# Fitting a helical minibinder to an IS6 family transposase

How do you cover a surface that is greasy in one spot and charged in the next? That was the problem posed by this site on an IS6 family transposase from a Nitrososphaerota archaeon, where prolines and aromatic rings lay among arginines, lysines and exposed loop backbone. Every structure and every effect on binding I describe came from computation, not experiment.

The target: MASAPPPTVTQIVCEWARGRNVFKRNKVPIERKVQAAILCASGFSYRRASELTGGVSYVAVHDAFTAMTKALPLTEKKHRRCIAIDETEARFKGRVGFFWLARDADTGELMTFRCSLSGSPEDGAKFIDSVLRFCTNRPLVRVGRGPNYPRALKNLDLQFQIDTTPISPSGIREKIERWFLGS

The starting binder, with 91 residues and three helices: MKITAKEALKLFKEWDKELDAIQKDIDELDGDDELWKELNEVSRERSKVNNDVLEQALKTGDYEKAANEHYPRFLELEKRRKELREELDKR

The two are predicted to dock like this:
Amino acid sequence: MASAPPPTVTQIVCEWARGRNVFKRNKVPIERKVQAAILCASGFSYRRASELTGGVSYVAVHDAFTAMTKALPLTEKKHRRCIAIDETEARFKGRVGFFWLARDADTGELMTFRCSLSGSPEDGAKFIDSVLRFCTNRPLVRVGRGPNYPRALKNLDLQFQIDTTPISPSGIREKIERWFLGS
Amino acid sequence: MKITAKEALKLFKEWDKELDAIQKDIDELDGDDELWKELNEVSRERSKVNNDVLEQALKTGDYEKAANEHYPRFLELEKRRKELREELDKR
């Protein structure tokens, strides 16, 4: 299990989308559709997402985003004791960016995700703020091991701790799948 | 499965070594593209910073202090990554 590269978030979402037959057309590679849809969910325009993914018309971007939106469960705004936030590098065609994920640590619910072209402290703070819209309270925030989180969380007046949950090399894909699929 | 925080850090370091080895193979396939090679190196350094933060936090019990001590290096790496992306975008 240690010989293959760990799956990217794009690969996990692609496997989810294949398993649910989310996309009906096969002309554009599913990886490009997923990346375009994630960009749109992150606030990029259809045209900008088309430019960033390359080889995907803005019409195809719109269709991919619509299909993904219909397939994803709605995130409920409710009291949440603890949320978990993580980021990972994402590779687009010819570009490197960041993919941000948030889940309810008690239920495993995927709350939201975003993509950004940089992993700056400002991008992290913006993401955390967007996650709070799905909380009626101020939750404890469990964060990855990055040095950027404490300042962002203190500025938002949130309690936090570093996530030391053990992850085997083969388990990273399963953890992201659980986050995204809600299992 | 329950493991200690020390065991978790060991697993993260082993995972990073495995990723580093795979990334070196990818770098060889990319050939002599200097911008991509440097960008990949920045990514590896950022991962090392994250592991150093975790290691220090475990030793001291103080994640915030560990994060703050590594924050300047994180900012330097993010600035380098942004510069490299801008150069790649010109292509």

A script chose the swaps, always in the binder, and each mutant was compared with the incumbent, the best design so far.

## Y63→I and R85→N

Following these swaps, the complex showed impaired predicted binding. On the binder's third helix, Y63 had nestled against target V143, P150, F160 and I162 and hydrogen-bonded to the G144 and G146 backbone. Binder R85 had bonded to target V96's backbone, though beside the like-charged R95.

The mutant had no reliable pose. Isoleucine lacks both ring and hydroxyl, a plausible cost, but either swap could have been responsible.

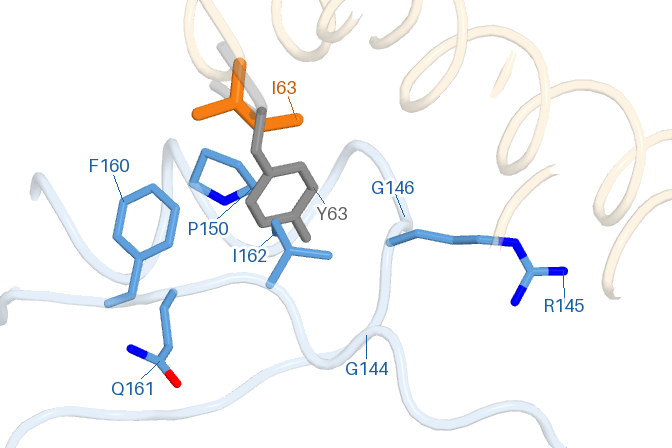
Y63→I near target G144, G146, P150, F160 and I162, with the old side chain gray, the new one orange and the target blue. Here and below, any dashes link polar atoms that lie close in one sampled model; the discussion ignores those that don't recur across predictions.

## F12→Y, D30→L, E78→L and R85→N

Predicted binding for this quartet was likely better than the incumbent's. Binder Y12, on the first helix, kept target R145 and added P166. L78 traded a hydrogen bond to target G119 for packing against G119 and S120, while L30 made no lasting contact. N85 only grazed target R95 but removed a positive charge beside it, perhaps easing repulsion.

The pose shifted too, so I couldn't assign credit. All four swaps were carried forward.

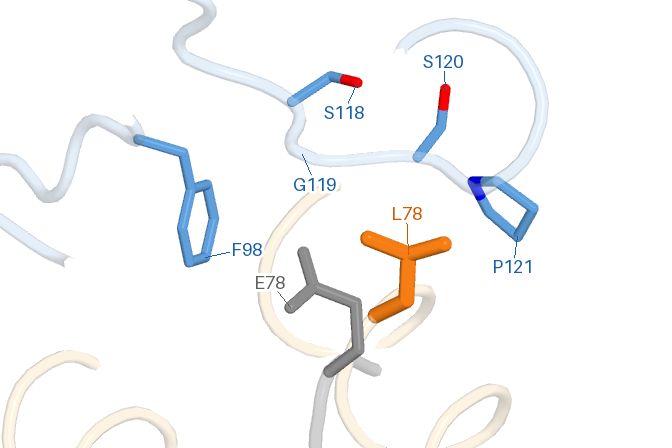
E78→L beside target G119, S120 and P121.

## Y63→H and L88→M

If I had to sum up this pair's prediction in a word, it'd be neutral. Binder H63 still met target P150, F160 and I162, but without tyrosine's backbone hydrogen bonds. Near the binder's end, M88 turned a glancing touch into packing on target G94 and R95, plus a hydrogen bond from its backbone. Gains and losses may have cancelled, and the incumbent stayed.

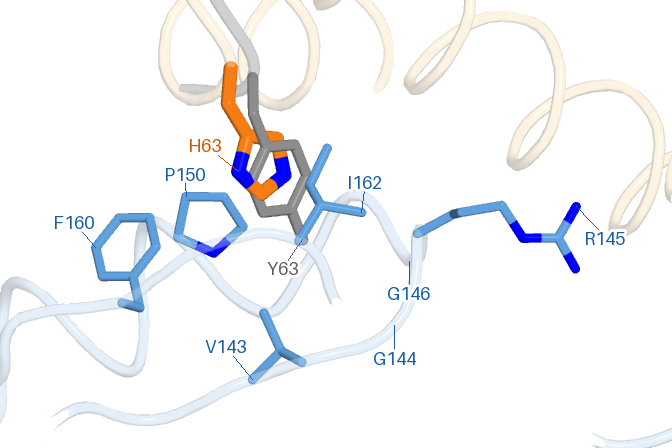
Y63→H among target G144, G146, P150, F160 and I162.

## E64→A and L75→F

After these third-helix swaps, the binder was predicted to hold on more loosely than the incumbent. Binder E64 had formed a salt bridge with target K154, and L75 had rested on P121. Alanine cannot pair with lysine, and phenylalanine may have crowded the proline, but without a dependable pose both explanations remained guesses.

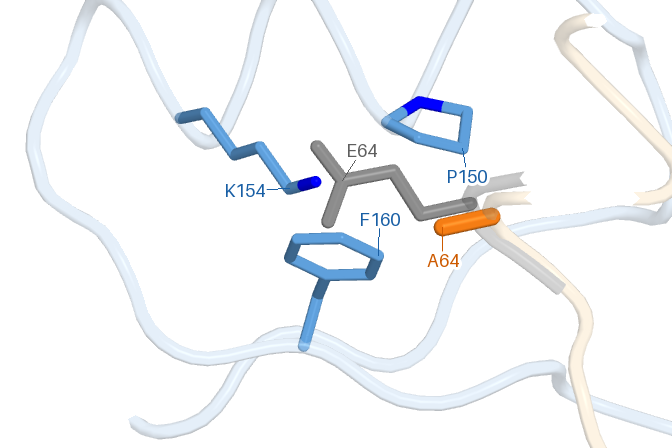
E64→A near target P150, K154 and F160.

## K2→E, A5→Q, D32→I and N50→D

The way I saw it, this set was a predicted gain for binding. At the binder's start, E2 replaced a like-charge encounter with target R142 with a salt bridge. Binder I32, in a loop, found target F180, whereas Q5 only brushed T164, which alanine had packed against. On the second helix, D50 kept its packing against target R145, with no salt bridge.

Better charge matching and a new hydrophobic contact probably helped. This mutant became the incumbent.

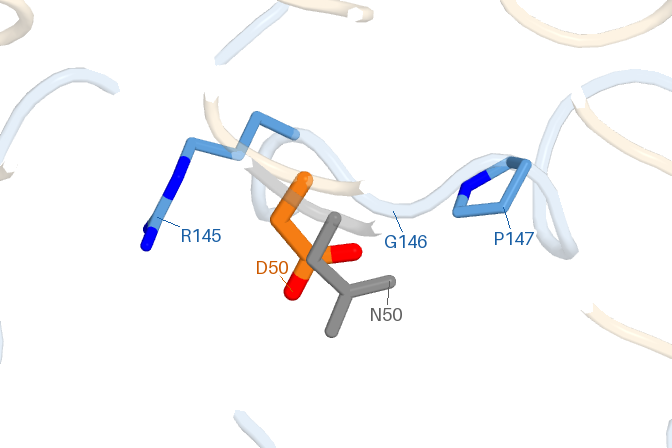
N50→D beside target R145, G146 and P147.

## E18→K, L19→G, L39→I and E64→Y

Following these swaps, modelled binding was impaired. Binder Y64 still lay against target P150 and K154, but the salt bridge was gone. I39 kept target V96, K18 stayed out of contact, and G19 lost leucine's light touch on target I172.

The pose moved, and binder E2 and I3 lost their contacts. I suspected the missing charge, along with glycine's tendency to loosen a helix.

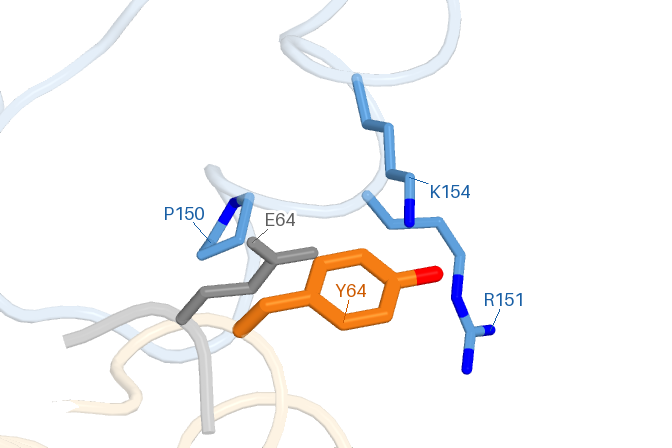
E64→Y near target P150, R151 and K154.

## S43→P, R46→E, N85→H and D89→N

Predicted binding here was likely far worse than the incumbent's, and no trustworthy pose emerged. Binder S43 had hydrogen-bonded to target E89 and R91, and R46 had paired with target E87. Binder N85 had bonded to target V96's backbone, and D89 had paired with target R95.

A proline inside the second helix, a reversed charge facing an acid and a neutralized salt bridge were all plausible culprits.

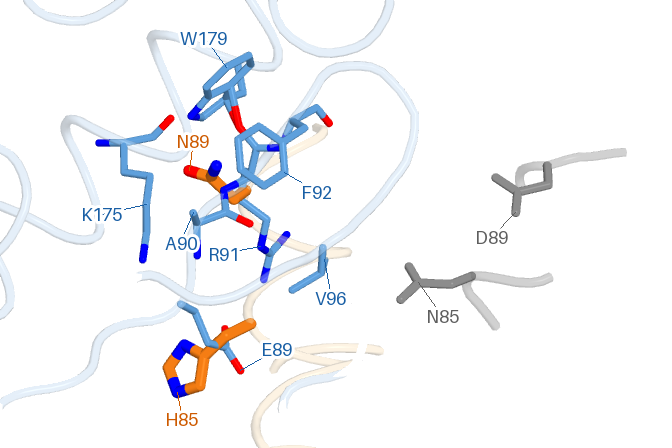
N85→H and D89→N laid onto the earlier design's pose, with target E89, R91, F92 and V96.

## L30→Y, W36→E, Y63→R and R81→Q

My verdict on this prediction would be much worse. In the incumbent, binder L30 had touched target F180, W36 had covered target G94, R95 and V96, and R81 had paired with target E89 while lying across V96 and F98.

The mutant could not be placed with confidence. Replacing the rings of binder W36 and Y63 with charges probably undermined two packing sites at once.

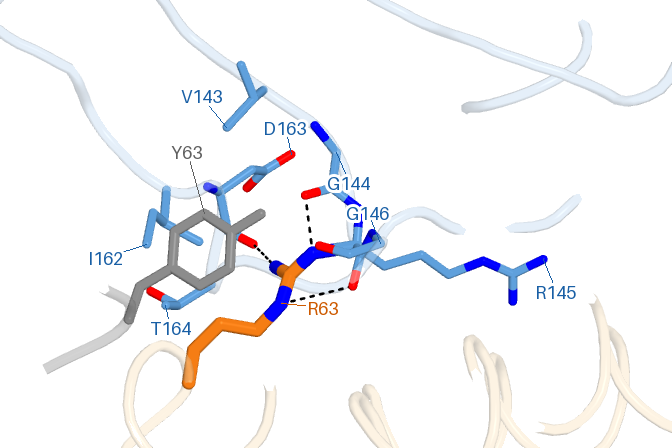
Y63→R near target G144, R145, G146 and I162.

## V49→L and L88→N

After these two swaps, the binder was expected to grip more tightly than the incumbent. Binder L49 stayed on target P147 with a larger side chain, and leucine generally suits helices better than valine. N88 kept the packing on target G94 and added a hydrogen bond to its backbone, a natural partner for an amide. Binder D50 also reached target G146.

Either swap might have supplied the benefit, and both were kept.

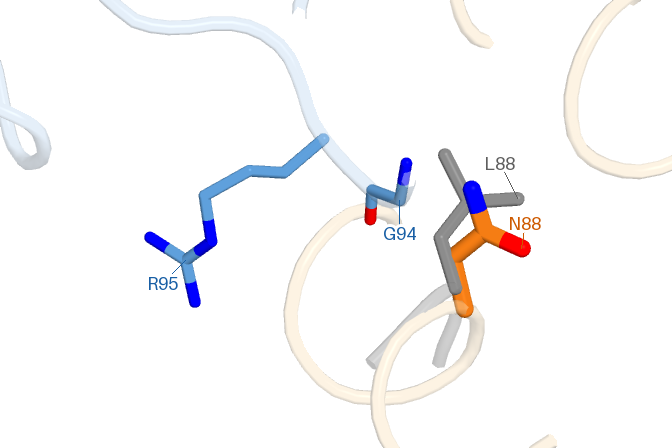
L88→N beside target G94 and R95.

## E14→L, L19→E, R46→S and R81→W

As I read it, this was a large predicted loss for binding. Binder E14 had been marginal, but L19 had leaned on target K175, R46 had hydrogen-bonded to target N148, and R81 had paired with target E89.

There was no credible pose to inspect. Serine may have been too short to reach, and tryptophan too bulky beside target V96 and F98.

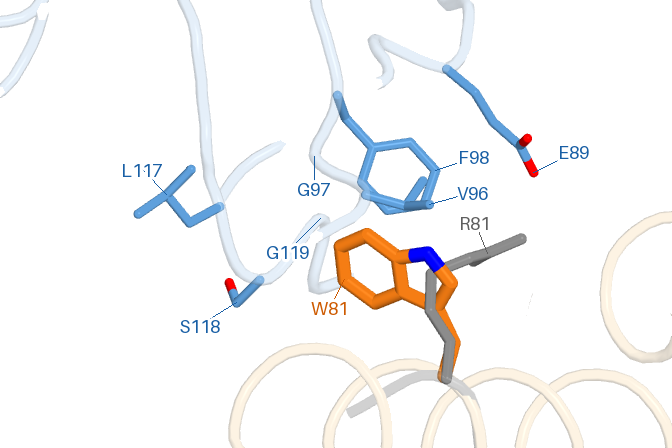
R81→W laid onto the earlier design's pose, near target E89, V96, F98 and L117.

## R46→K and D89→E

Following these conservative swaps, the complex showed improved predicted binding. Binder K46 preserved the hydrogen bond to target N148. Binder E89, one methylene longer than aspartate, kept the salt bridge to target R95, packed against it, and reached target R48 as well. That extra reach seemed the likelier explanation, and this mutant took over as incumbent.

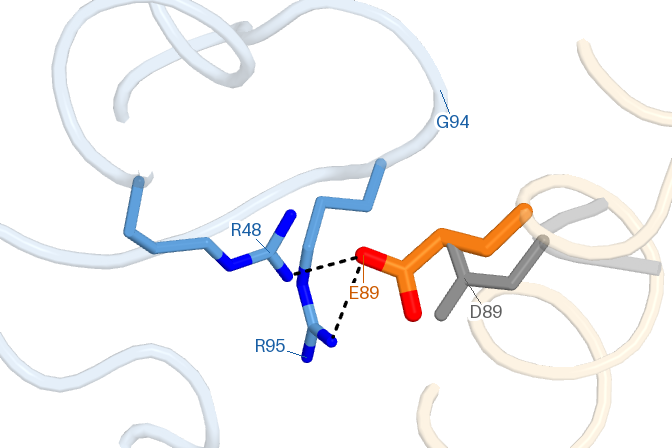
D89→E with target R48, G94 and R95.

## N68→D and E89→D

Predicted binding for this pair was likely worse than the incumbent's. On the third helix, binder D68 turned a hydrogen bond with target R151 into a salt bridge. Binder D89 kept its bridge to target R95 but lost R48 and the packing.

This mirrored the previous mutant and strengthened the case for glutamate's length, although N68→D was never tested alone.

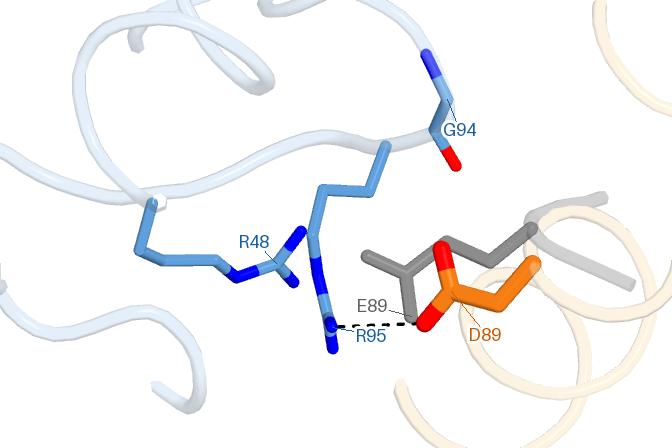
E89→D with target R48, G94 and R95.

## I3→L, W36→E, Y63→Q and R81→Q

Put briefly, the prediction was far worse. Binder E36 gained a salt bridge to target R91 but gave up tryptophan's broad packing. Q63 retained target F160 and I162 while losing R145, G146 and P150. Q81 still lay on target V96 and F98, and L3 made backbone hydrogen bonds with target T164.

The new polar contacts apparently could not replace two aromatic rings.

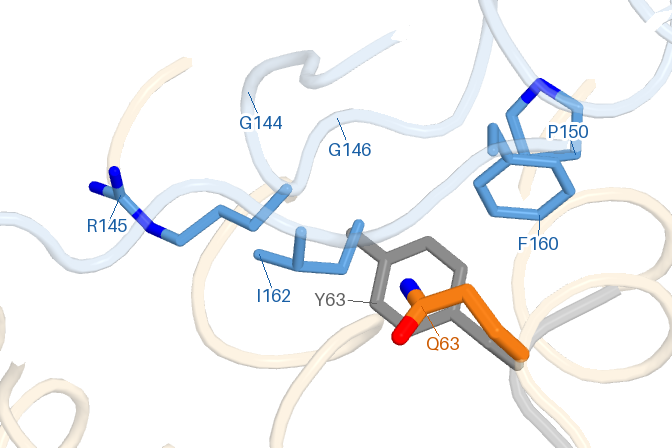
Y63→Q among target R145, G146, P150, F160 and I162.

## I26→M, D50→A, Y63→L and R81→M

After these swaps, the modelled hold was much looser than the incumbent's. Binder M26 lost target W179, and A50 lost target G146. L63 kept target P150, F160 and I162 but dropped R145 and the G146 backbone bond. M81 preserved arginine's packing.

Histidine at binder position 63 had kept the same three partners in a neutral mutant, so I suspected that ring shape mattered, or that the accompanying swaps added to the cost.

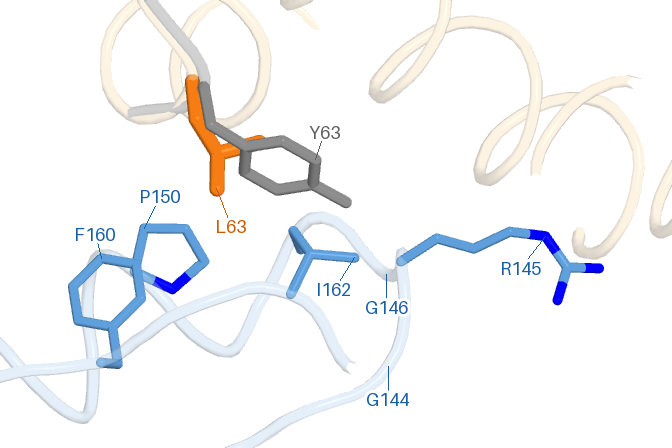
Y63→L among target R145, G146, P150, F160 and I162.

## I3→N, Q23→S, I26→V and L78→Q

To my mind, this was a predicted loss for binding. Binder Q78 exchanged packing on target P121 for a hydrogen bond to the G119 backbone, much like the original glutamate's. V26 moved from target W179 to F180, which binder L30 no longer touched. S23 merely skimmed target F180, and N3 lost contact. Thinner hydrophobic coverage was my best explanation.

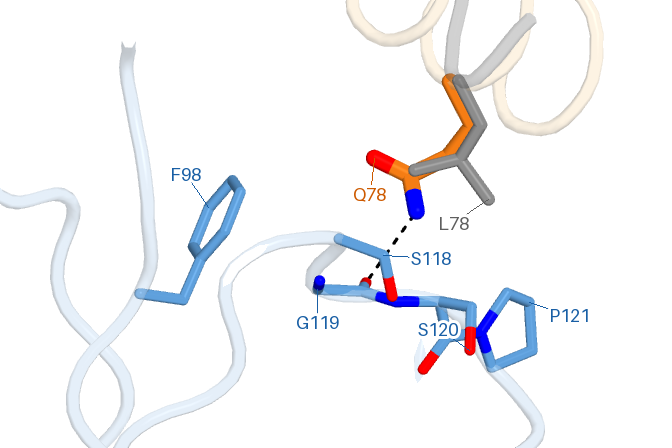
L78→Q beside target G119, S120 and P121.

## What this target wants from a binder

The best design was the mutant that added R46→K and D89→E. It had a confidently modelled interface and far better predicted binding than the start.

Its sequence: MEITQKEALKLYKEWDKELDAIQKDIDELLGIDELWKELNEVSREKSKLDNDVLEQALKTGDYEKAANEHYPRFLELLKRRKELNEENEKR

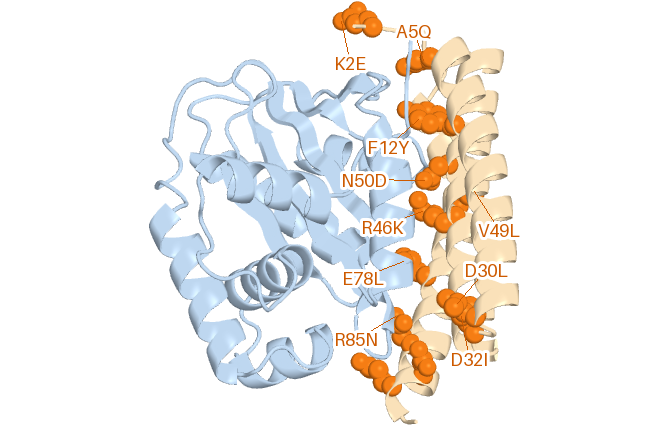
The final complex, with the target pale blue, the binder pale orange and side chains that differ from the start as orange spheres.

Because swaps always came in groups, preferences at single positions remained inferences. The predictions favored aromatic anchors: binder Y63 between target P150, F160, I162 and the G146 backbone, and W36 over target R91 and G94 to V96. Binder Y71, F74 and L49 covered target prolines P121 and P147, with leucine also favored at 78. Along the first helix, binder Y12 met target R145, while L19, I26 and L30 supplied hydrophobic packing against the target's last helix.

Around that packing, the predictions favored polar groups with the right reach: binder E64 for target K154, binder E89 for target R48 and R95, and K46 or arginine for target N148. Asparagines at binder 85 and 88 suited the exposed target backbone, and binder R81 lay across target V96 and F98.

They disfavored mutants that removed the anchoring rings, neutralized E64, shortened binder E89, or put proline or glycine into a helix. A new salt bridge was no guarantee of better predicted binding when packing was lost alongside it.